Designing a minibinder for a bacterial CBS domain protein

An aspartate sits on a helix of our target, a bacterial CBS domain-containing protein, offering a negative charge beside an exposed strand edge. Our starting point is a 90-residue minibinder. All structures and binding outcomes here are computed, not measured.

Target: MKLASLVGGTATVIGTEATLADASEALVHDGVGSLGVISDRTLVGIITERDLVRAMAEGADPEVALVTDWMADAPDTFSPDVDVDEAARWLLEVGYRHMPVMAEGELLGIVSIRDILWAILGNAESG

Starting binder: PIRSRRVRALGNPGGWFFILRANPDDPLTYTVTLYDADDNEIASGEMELSKPLDDFDPDEPSYYTLYWFDKETGTEKANAFNPSEPLDDQ

Backbone model:
């Protein structure tokens, strides 16, 4: 099973001008753990709940601090051709919970380890 | 020449899909409309694709992303598709 057939559902994105407060509201409103950070329809980073927790621990003011100051600004990405099992192994080894899926500069979606686990467990129970 | 095509919205098998409609006056400009599994229109936009619908090769994936504003949640969203894989593949 490839990520192209599993991942890439609706992704939530936010602009580079957004504050950490804006990111927090978007995460809560959409019920997601990560956001793509976009400039001119180009993914420039990914910001997660973990990044927000780190920012709070370091005393950032969420009404002023920008997502671009706290995001992963050169995130690792998967191609849509990656096998789901391989993606799961990689995420567990590096300790990431979310990763963008990209093809030729296009953001296809953001996959979570939870999404991958549901796909793997559902597939194993089916077969 | 094919002027419209239905394709899957990539991701969870939730039955979301796009309809791609080529502009009659400019075959590389498309109106791209996203629908949910109940056939409700979610979002629509204009974008340029690299080639006319007839020229997309099923063996060579090409990916495109529609960015849209979701008024219900107040957030911007992205959904992707591949014009090379029609849903109603005959």
């Amino acid at each position: 099973m490839k990520l192209a057939s599993l991942v890439g559902g609706t992704a939530t994105v936010i602009g580079t001008e957004a504050t950490l407060a804006d990111a927090s509201e978007a995460l809560v409103h959409d019920g997601v753990g990560s956001l793509g950070v976009i400039s001119d329809r180009t993914l420039v980073g990914i910001i997660t709940e973990r990044d927000l927790v780190r920012a709070m621990a370091e005393g950032a003011d969420p009404e002023v601090a920008l997502v671009t100051d706290w995001m992963a600004d050169a995130p690792d990405t998967f191609s849509p051709d990656v096998d789901v099992d391989e993606a799961a192994r990689w995420l567990l080894e590096v300790g990431y919970r979310h990763m963008p899926v990209m093809a030729e500069g296009e953001l296809l979606g953001i996959v979570s380890i939870r999404d991958i686990l549901w796909a793997i467990l559902g597939n194993a129970e089916s077969g | 020449p094919i002027r419209s095509r239905r394709v899957r919205a990539l991701g969870n098998p939730g039955g979301w899909f796009f309809i791609l409609r080529a502009n009659p006056d400019d075959p590389l400009t498309y109106t791209v409309t996203l629908y949910d599994a109940d056939d409700n229109e979610i979002a629509s936009g204009e974008m340029e694709l690299s080639k006319p619908l007839d020229d997309f090769d099923p063996d060579e994936p090409s990916y495109y992303t529609l960015y849209w504003f979701d008024k219900e949640t107040g957030t911007e969203k992205a959904n992707a598709f591949n014009p090379s894989e029609p849903l109603d593949d005959q």

The binder pairs a strand with target Ala11 and Val13, while its Thr75 and Lys77 engage that aspartate, Asp30. Each candidate makes substitutions in the running best, initially the starting binder. Residues below are the binder's unless marked as the target's.

Tyr63 rests against target Pro80, Ala103 and Leu108, Trp68 grazes target Thr10, and Ala78 pairs with target Ala11. Would I regret ordering Y63A, W68E and A78Q? Prediction: probably; binding gets far worse. No reliable pose emerges, perhaps partly because alanine cannot cover the ring's hydrophobic patch.

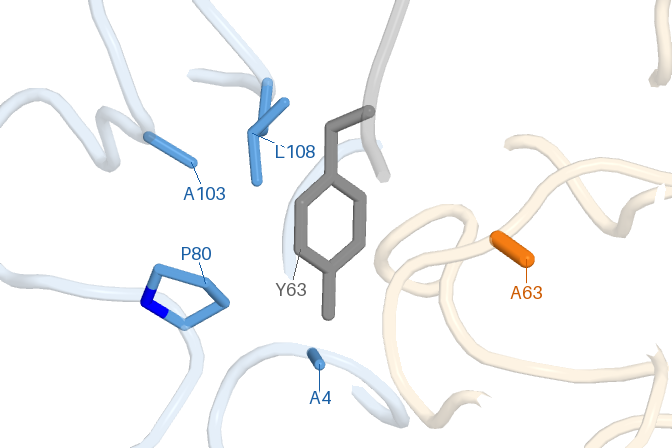
Y63A overlaid on the earlier pose, old side chain gray and new orange, with target Pro80, Ala103 and Leu108 blue. Each close-up shows one of several predicted models, with close polar atoms joined by dashes; the discussion ignores those that don't recur across predictions.

Lys77 forms a salt bridge with target Asp30, and Ala80 touches target Leu108. Does the K77R, A78E, A80Q variant lose affinity? Prediction: yes, a great deal. Its placement is uncertain; longer side chains replacing both alanines may crowd the paired strands.

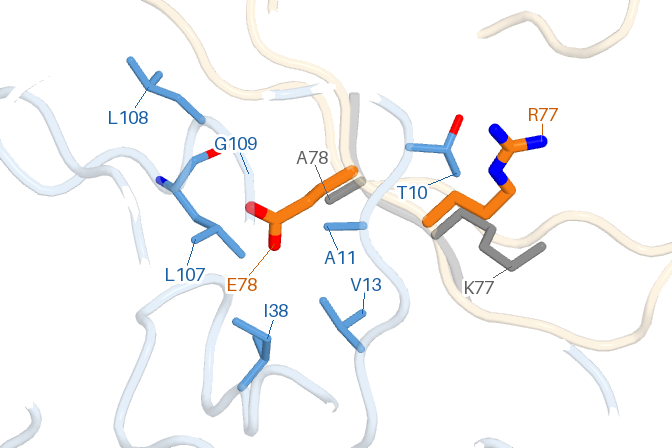
K77R and A78E overlaid near target Thr10, Ala11 and Val13.

Leu10 brushes target Val7 and Leu108, Tyr67 meets target Val13, Ile38 and Arg41, and Glu76 pairs with target Val13. Verdict on L10F, Y67F and E76I? Prediction: strongly detrimental. Without a dependable pose, contacts cannot say why.

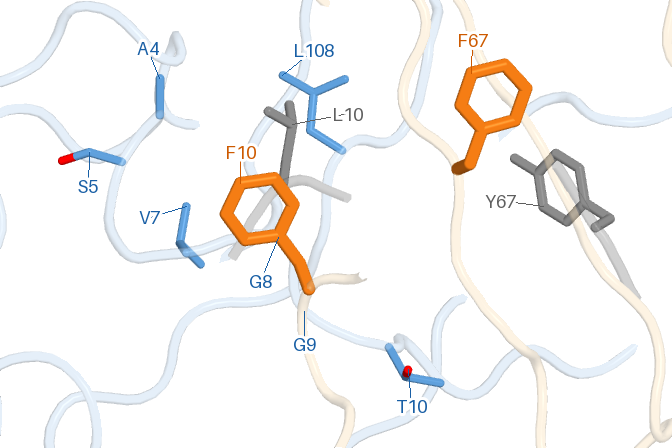
L10F and Y67F overlaid, with target Val7 and Leu108.

Asn79 hydrogen-bonds to target Thr10, while Arg8 and Leu87 make no lasting contact. Do R8P, N79T and L87I improve, impair or maintain binding? Prediction: they likely improve it, and become part of the running best. Thr79 keeps the bond, and threonine suits strands, though any of the three could be responsible.

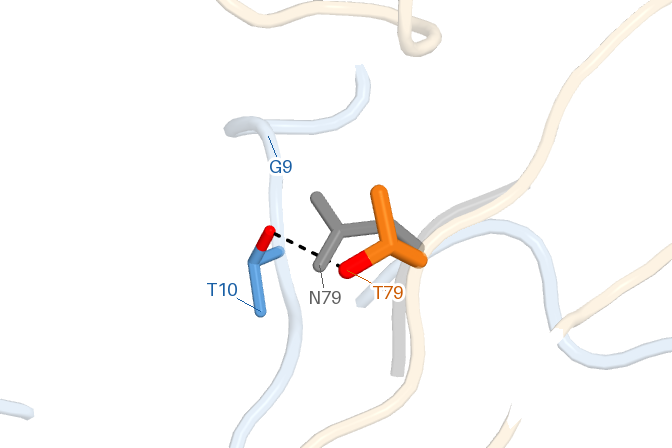
N79T beside target Gly9 and Thr10.

What do Y63R, E76Q and T79V, at positions touching target Leu108, Val13 and Thr10 respectively, do to affinity? Prediction: they lower it sharply. No convincing complex forms. Arginine brings charge to a nonpolar patch and valine lacks threonine's hydroxyl, both plausible costs.

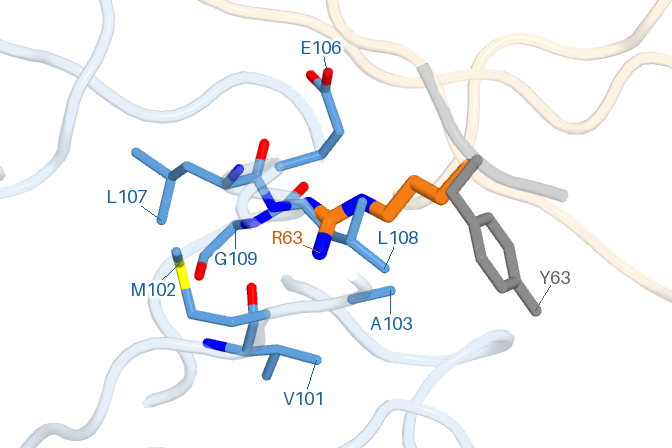
Y63R overlaid near target Ala103, Glu106 and Leu108.

Tyr64 skims target Glu106, and Lys77 lies against target Thr10 and Thr12. Do Y64H, K77R and A78G make a better or worse binder? Prediction: a far worse one. Arg77 keeps the salt bridge but leaves target Thr12, and Thr65 loses a hydrogen bond to target Glu106. Gly78 still pairs, but may loosen the strand.

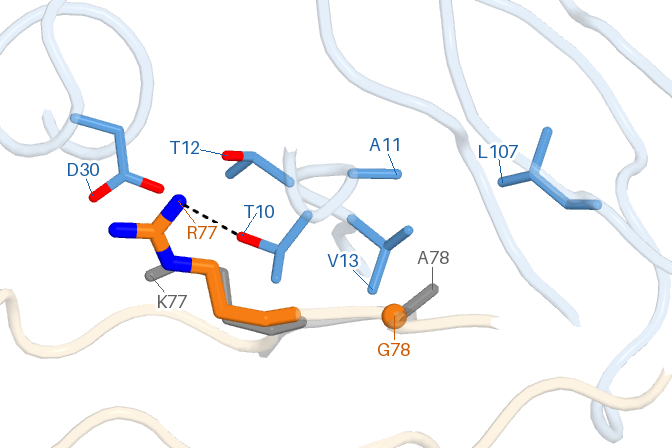
K77R and A78G with target Ala11, Thr12 and Asp30.

Leu10 now nestles against target Val7 and Leu108, sharing the latter with Tyr63. Would I regret L10N, Y63F and A78G? Prediction: probably; binding is much weaker. Asn10 hardly reaches those residues, and Phe63 trades target Pro80 for Glu106. Lost hydrophobic packing may compound glycine's flexibility.

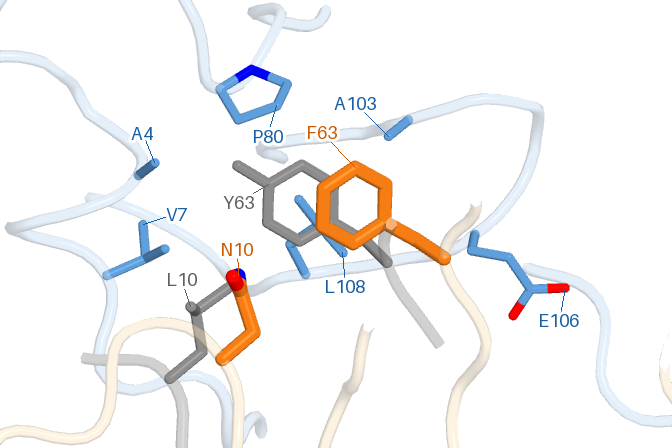
Y63F and L10N with target Val7, Pro80 and Leu108.

Asn12 grazes target Gly9 and Thr10, while Glu76 and Ala78 pair with the target strand. Do N12Q, E76M and A78E cost affinity? Prediction: yes, heavily. The pose is unresolved; glutamate may fit poorly in alanine's space.

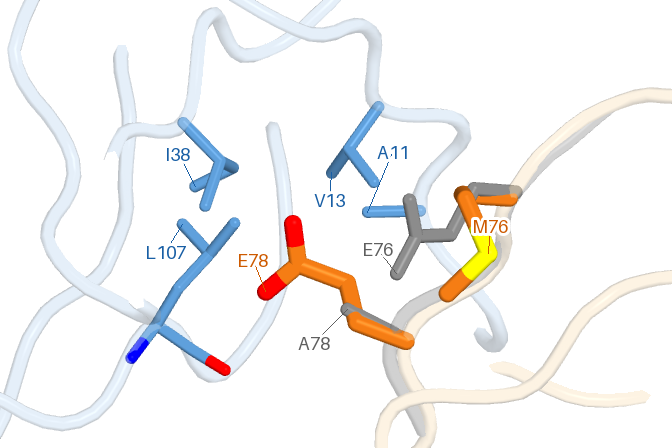
E76M and A78E overlaid near target Ala11, Val13 and Leu107.

Phe18 and Leu66 have no steady target partner, and Asn12 only light ones. Verdict on N12D, F18L and L66F? Prediction: beneficial, giving a new running best. Asp12 settles against target Gly9, and Leu10 and Gly11 gain backbone hydrogen bonds to target Gly9 and Gly8 respectively. Together, the substitutions seem to seat this loop better.

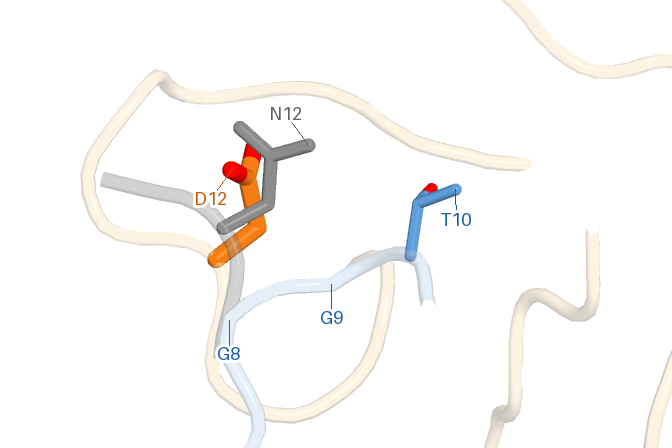
N12D beside target Gly8, Gly9 and Thr10.

Ile42, Asn82 and Pro83 make no regular target contact. How should I42L, N82D and P83V affect binding? Prediction: they likely maintain it, and the running best stands. The replacements also stay clear of the target, although Gly11's backbone bond disappears.

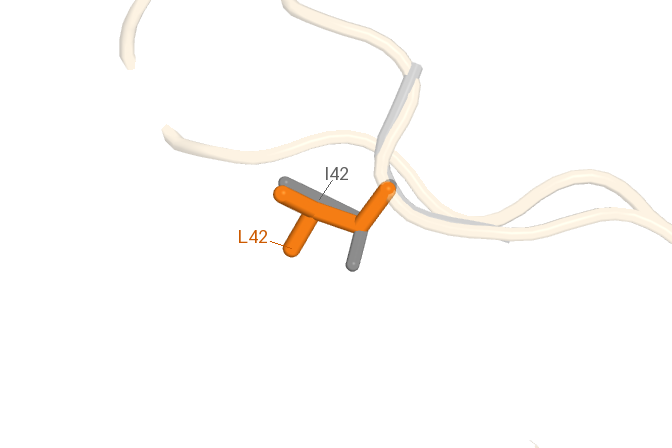
I42L, with no target residue close enough to draw.

Leu10 and Asp12 hold the target's glycine loop, and Tyr63 covers its hydrophobic patch. What do L10I, D12R and Y63E do to affinity? Prediction: they lower it greatly. No trustworthy pose remains. Putting a carboxylate on that patch is one likely penalty.

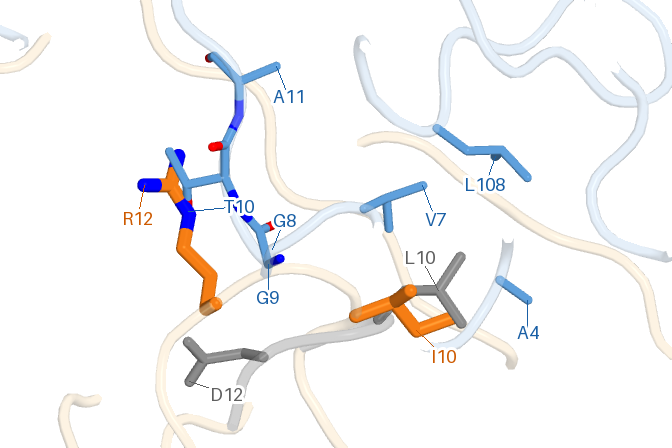
L10I and D12R overlaid near target Val7, Gly9 and Leu108.

Ala9 brushes target Gly9, next to the backbone bonds of Leu10 and Gly11. Better or worse with A9Y, L10V and G11T? Prediction: a much worse binder. Tyr9 and Ala80 engage target Gly9, and Thr11 bonds to target Val7, but these apparently cannot replace leucine's packing and the loop's former bonds.

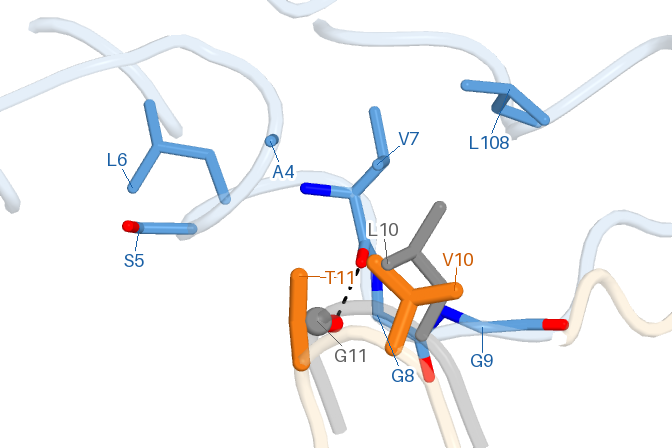
G11T and L10V with target Ala4, Val7 and Gly8.

Gly11 bonds to target Gly8, Tyr64 skims target Glu106, and Thr75 touches target Thr12, Ala26 and Asp30. Would I regret G11H, Y64R and T75V? Prediction: probably; binding gets worse. His11 switches to target Ser5, and Val75 retains only target Ala26. Losing the hydroxyl that bonded to the aspartate plausibly contributes.

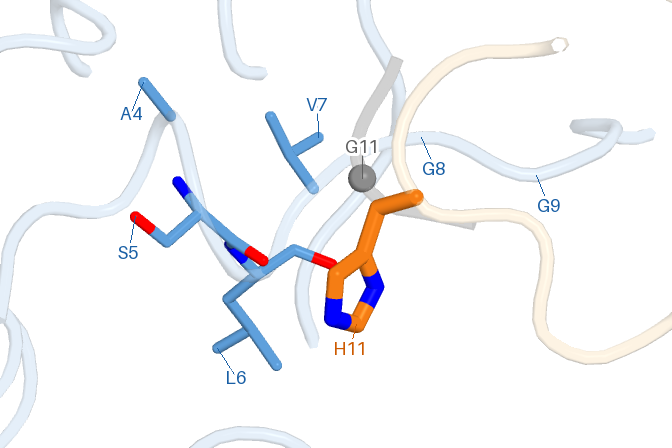
G11H near target Ser5 and Gly8.

Does affinity fall with Y63H, Y64H and E76D, at positions meeting target Pro80, Glu106 and Val13 respectively? Prediction: yes, it falls. His63 gains hydrogen bonds to target Glu104 but leaves the proline, Asp76 preserves the pairing, and Leu10 slips off target Val7. The polar gains seem not to repay the lost packing.

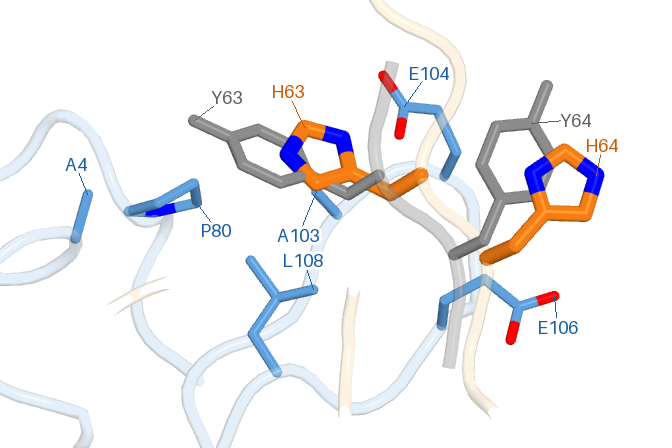
Y63H and Y64H with target Pro80, Glu104 and Glu106.

Leu10, Ala78 and Thr79 bond to target Gly9, Ala11 and Thr10 respectively. Verdict on L10A, A78V and T79P? Prediction: very detrimental. The binder finds no clear placement. Proline may distort the strand, while alanine offers little of leucine's bulk.

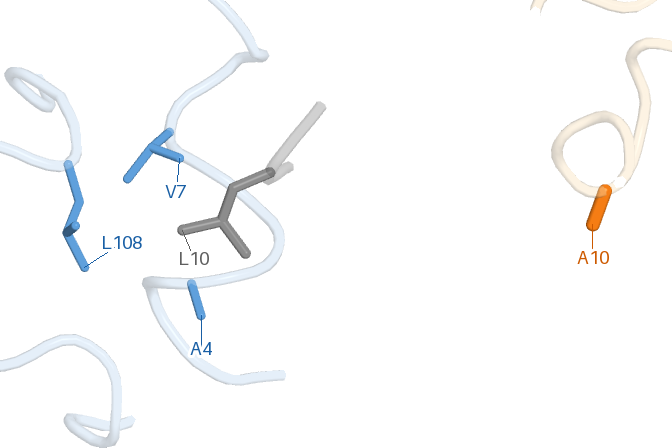
L10A overlaid near target Ala4, Val7 and Leu108.

Pro13, Asn23 and Pro52 occupy loops without persistent target contact. Do P13E, N23D and P52K improve, impair or maintain binding? Prediction: they likely improve it, and this becomes the running best. The contacts are unchanged and do not explain the gain.

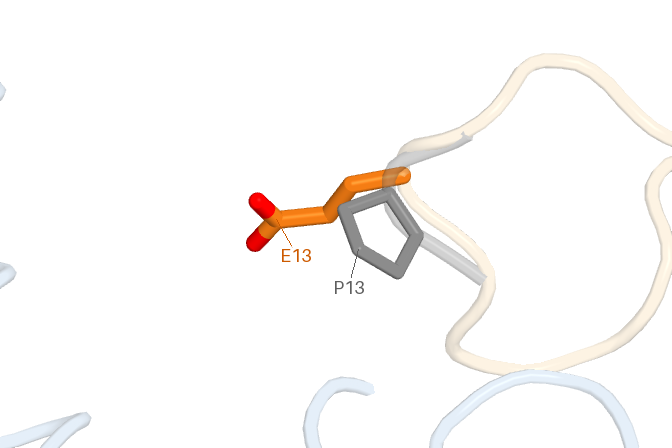
P13E, with no target residue within drawing range.

What do A9Q, L10G and G11K, in the loop lying along target Gly8 and Gly9, do to affinity? Prediction: they lower it steeply. The loop's backbone bonds vanish, as does the packing at positions 10 and 12. It may need both leucine's anchor and glycine's freedom to turn.

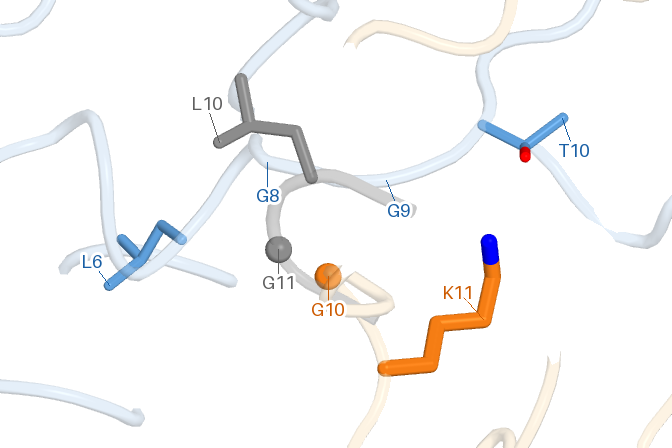
G11K and L10G near target Gly8 and Gly9, with the old binder overlaid on the new pose.

Tyr64 grazes target Glu106, Glu72 has no stable partner, and Glu76 pairs with target Val13. Better or worse with Y64L, E72D and E76R? Prediction: a far worse binder. Arg76 still pairs, but Gly11, Asp12 and Thr79 lose their holds on the target loop. The charge reversal might shift the binder.

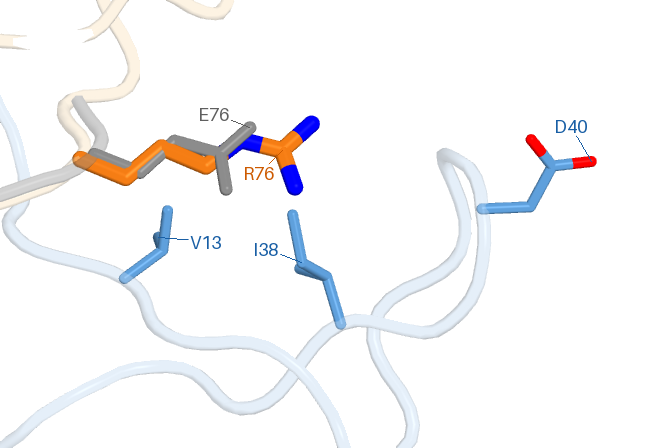
E76R with target Val13, Ile38 and Asp40.

Leu10 contacts target Val7 and Leu108, Tyr67 target Ile38 and Arg41, and Lys77 target Asp30. Would I regret L10M, Y67V and K77Y? Prediction: probably; binding drops a long way. Met10 loses target Val7, Val67 reaches only target Arg41, and Tyr77 replaces the salt bridge with a hydrogen bond. Both packing and charge pairing appear to suffer.

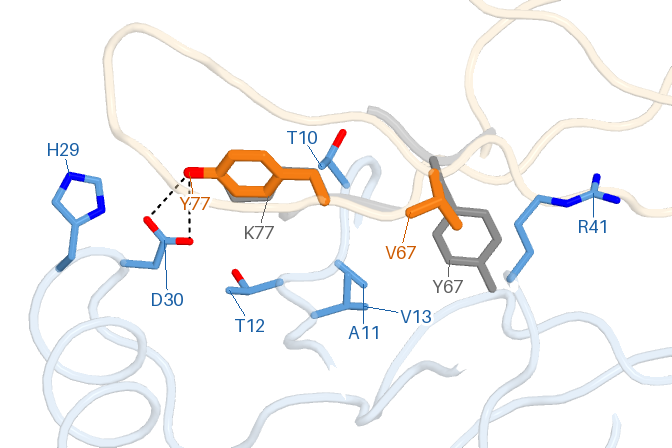
K77Y and Y67V with target Val13, Asp30 and Arg41.

The overall best carries R8P, N79T and L87I, then N12D, F18L and L66F, then P13E, N23D and P52K. It is predicted to bind far better than the start, with a confidently modelled interface.

Final binder: PIRSRRVPALGDEGGWFLILRADPDDPLTYTVTLYDADDNEIASGEMELSKKLDDFDPDEPSYYTFYWFDKETGTEKATAFNPSEPIDDQ

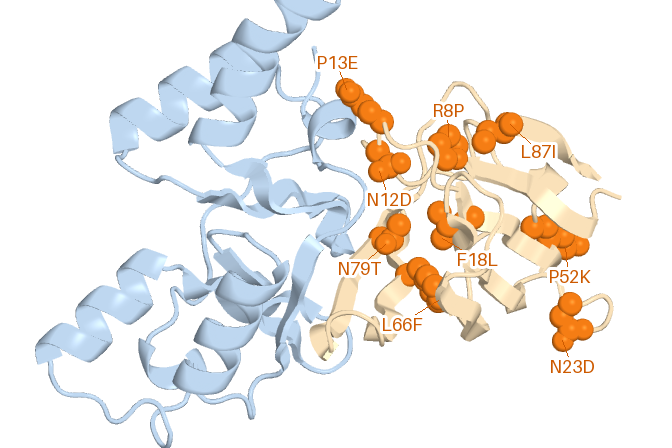
The final complex, target pale blue and binder pale orange, with side chains changed from the start as orange spheres.

The predictions favor a binder that extends the target's sheet, with Glu76 and a small Ala78 pairing to target Val13 and Ala11. Around them, they favor a hydroxyl at 75 and lysine at 77 for target Asp30, threonine at 79 for target Thr10, and Thr65 bonding to target Glu106 and Leu107. Hydrophobic cover comes from Leu10, Tyr63 and Ala80 around target Leu108, and from Tyr67 over target Val13 and Ile38. Gly11 and Asp12 fit the binder's loop to the target's glycines.

Because substitutions always come in groups, individual preferences remain inferences. Still, the predictions argue against replacing Leu10 or Tyr63, enlarging Gly11, giving up the salt bridge, or putting glycine, proline or extra bulk into the strand around Ala78. The computed gains come from leaving those anchors intact and adjusting the residues around and behind them.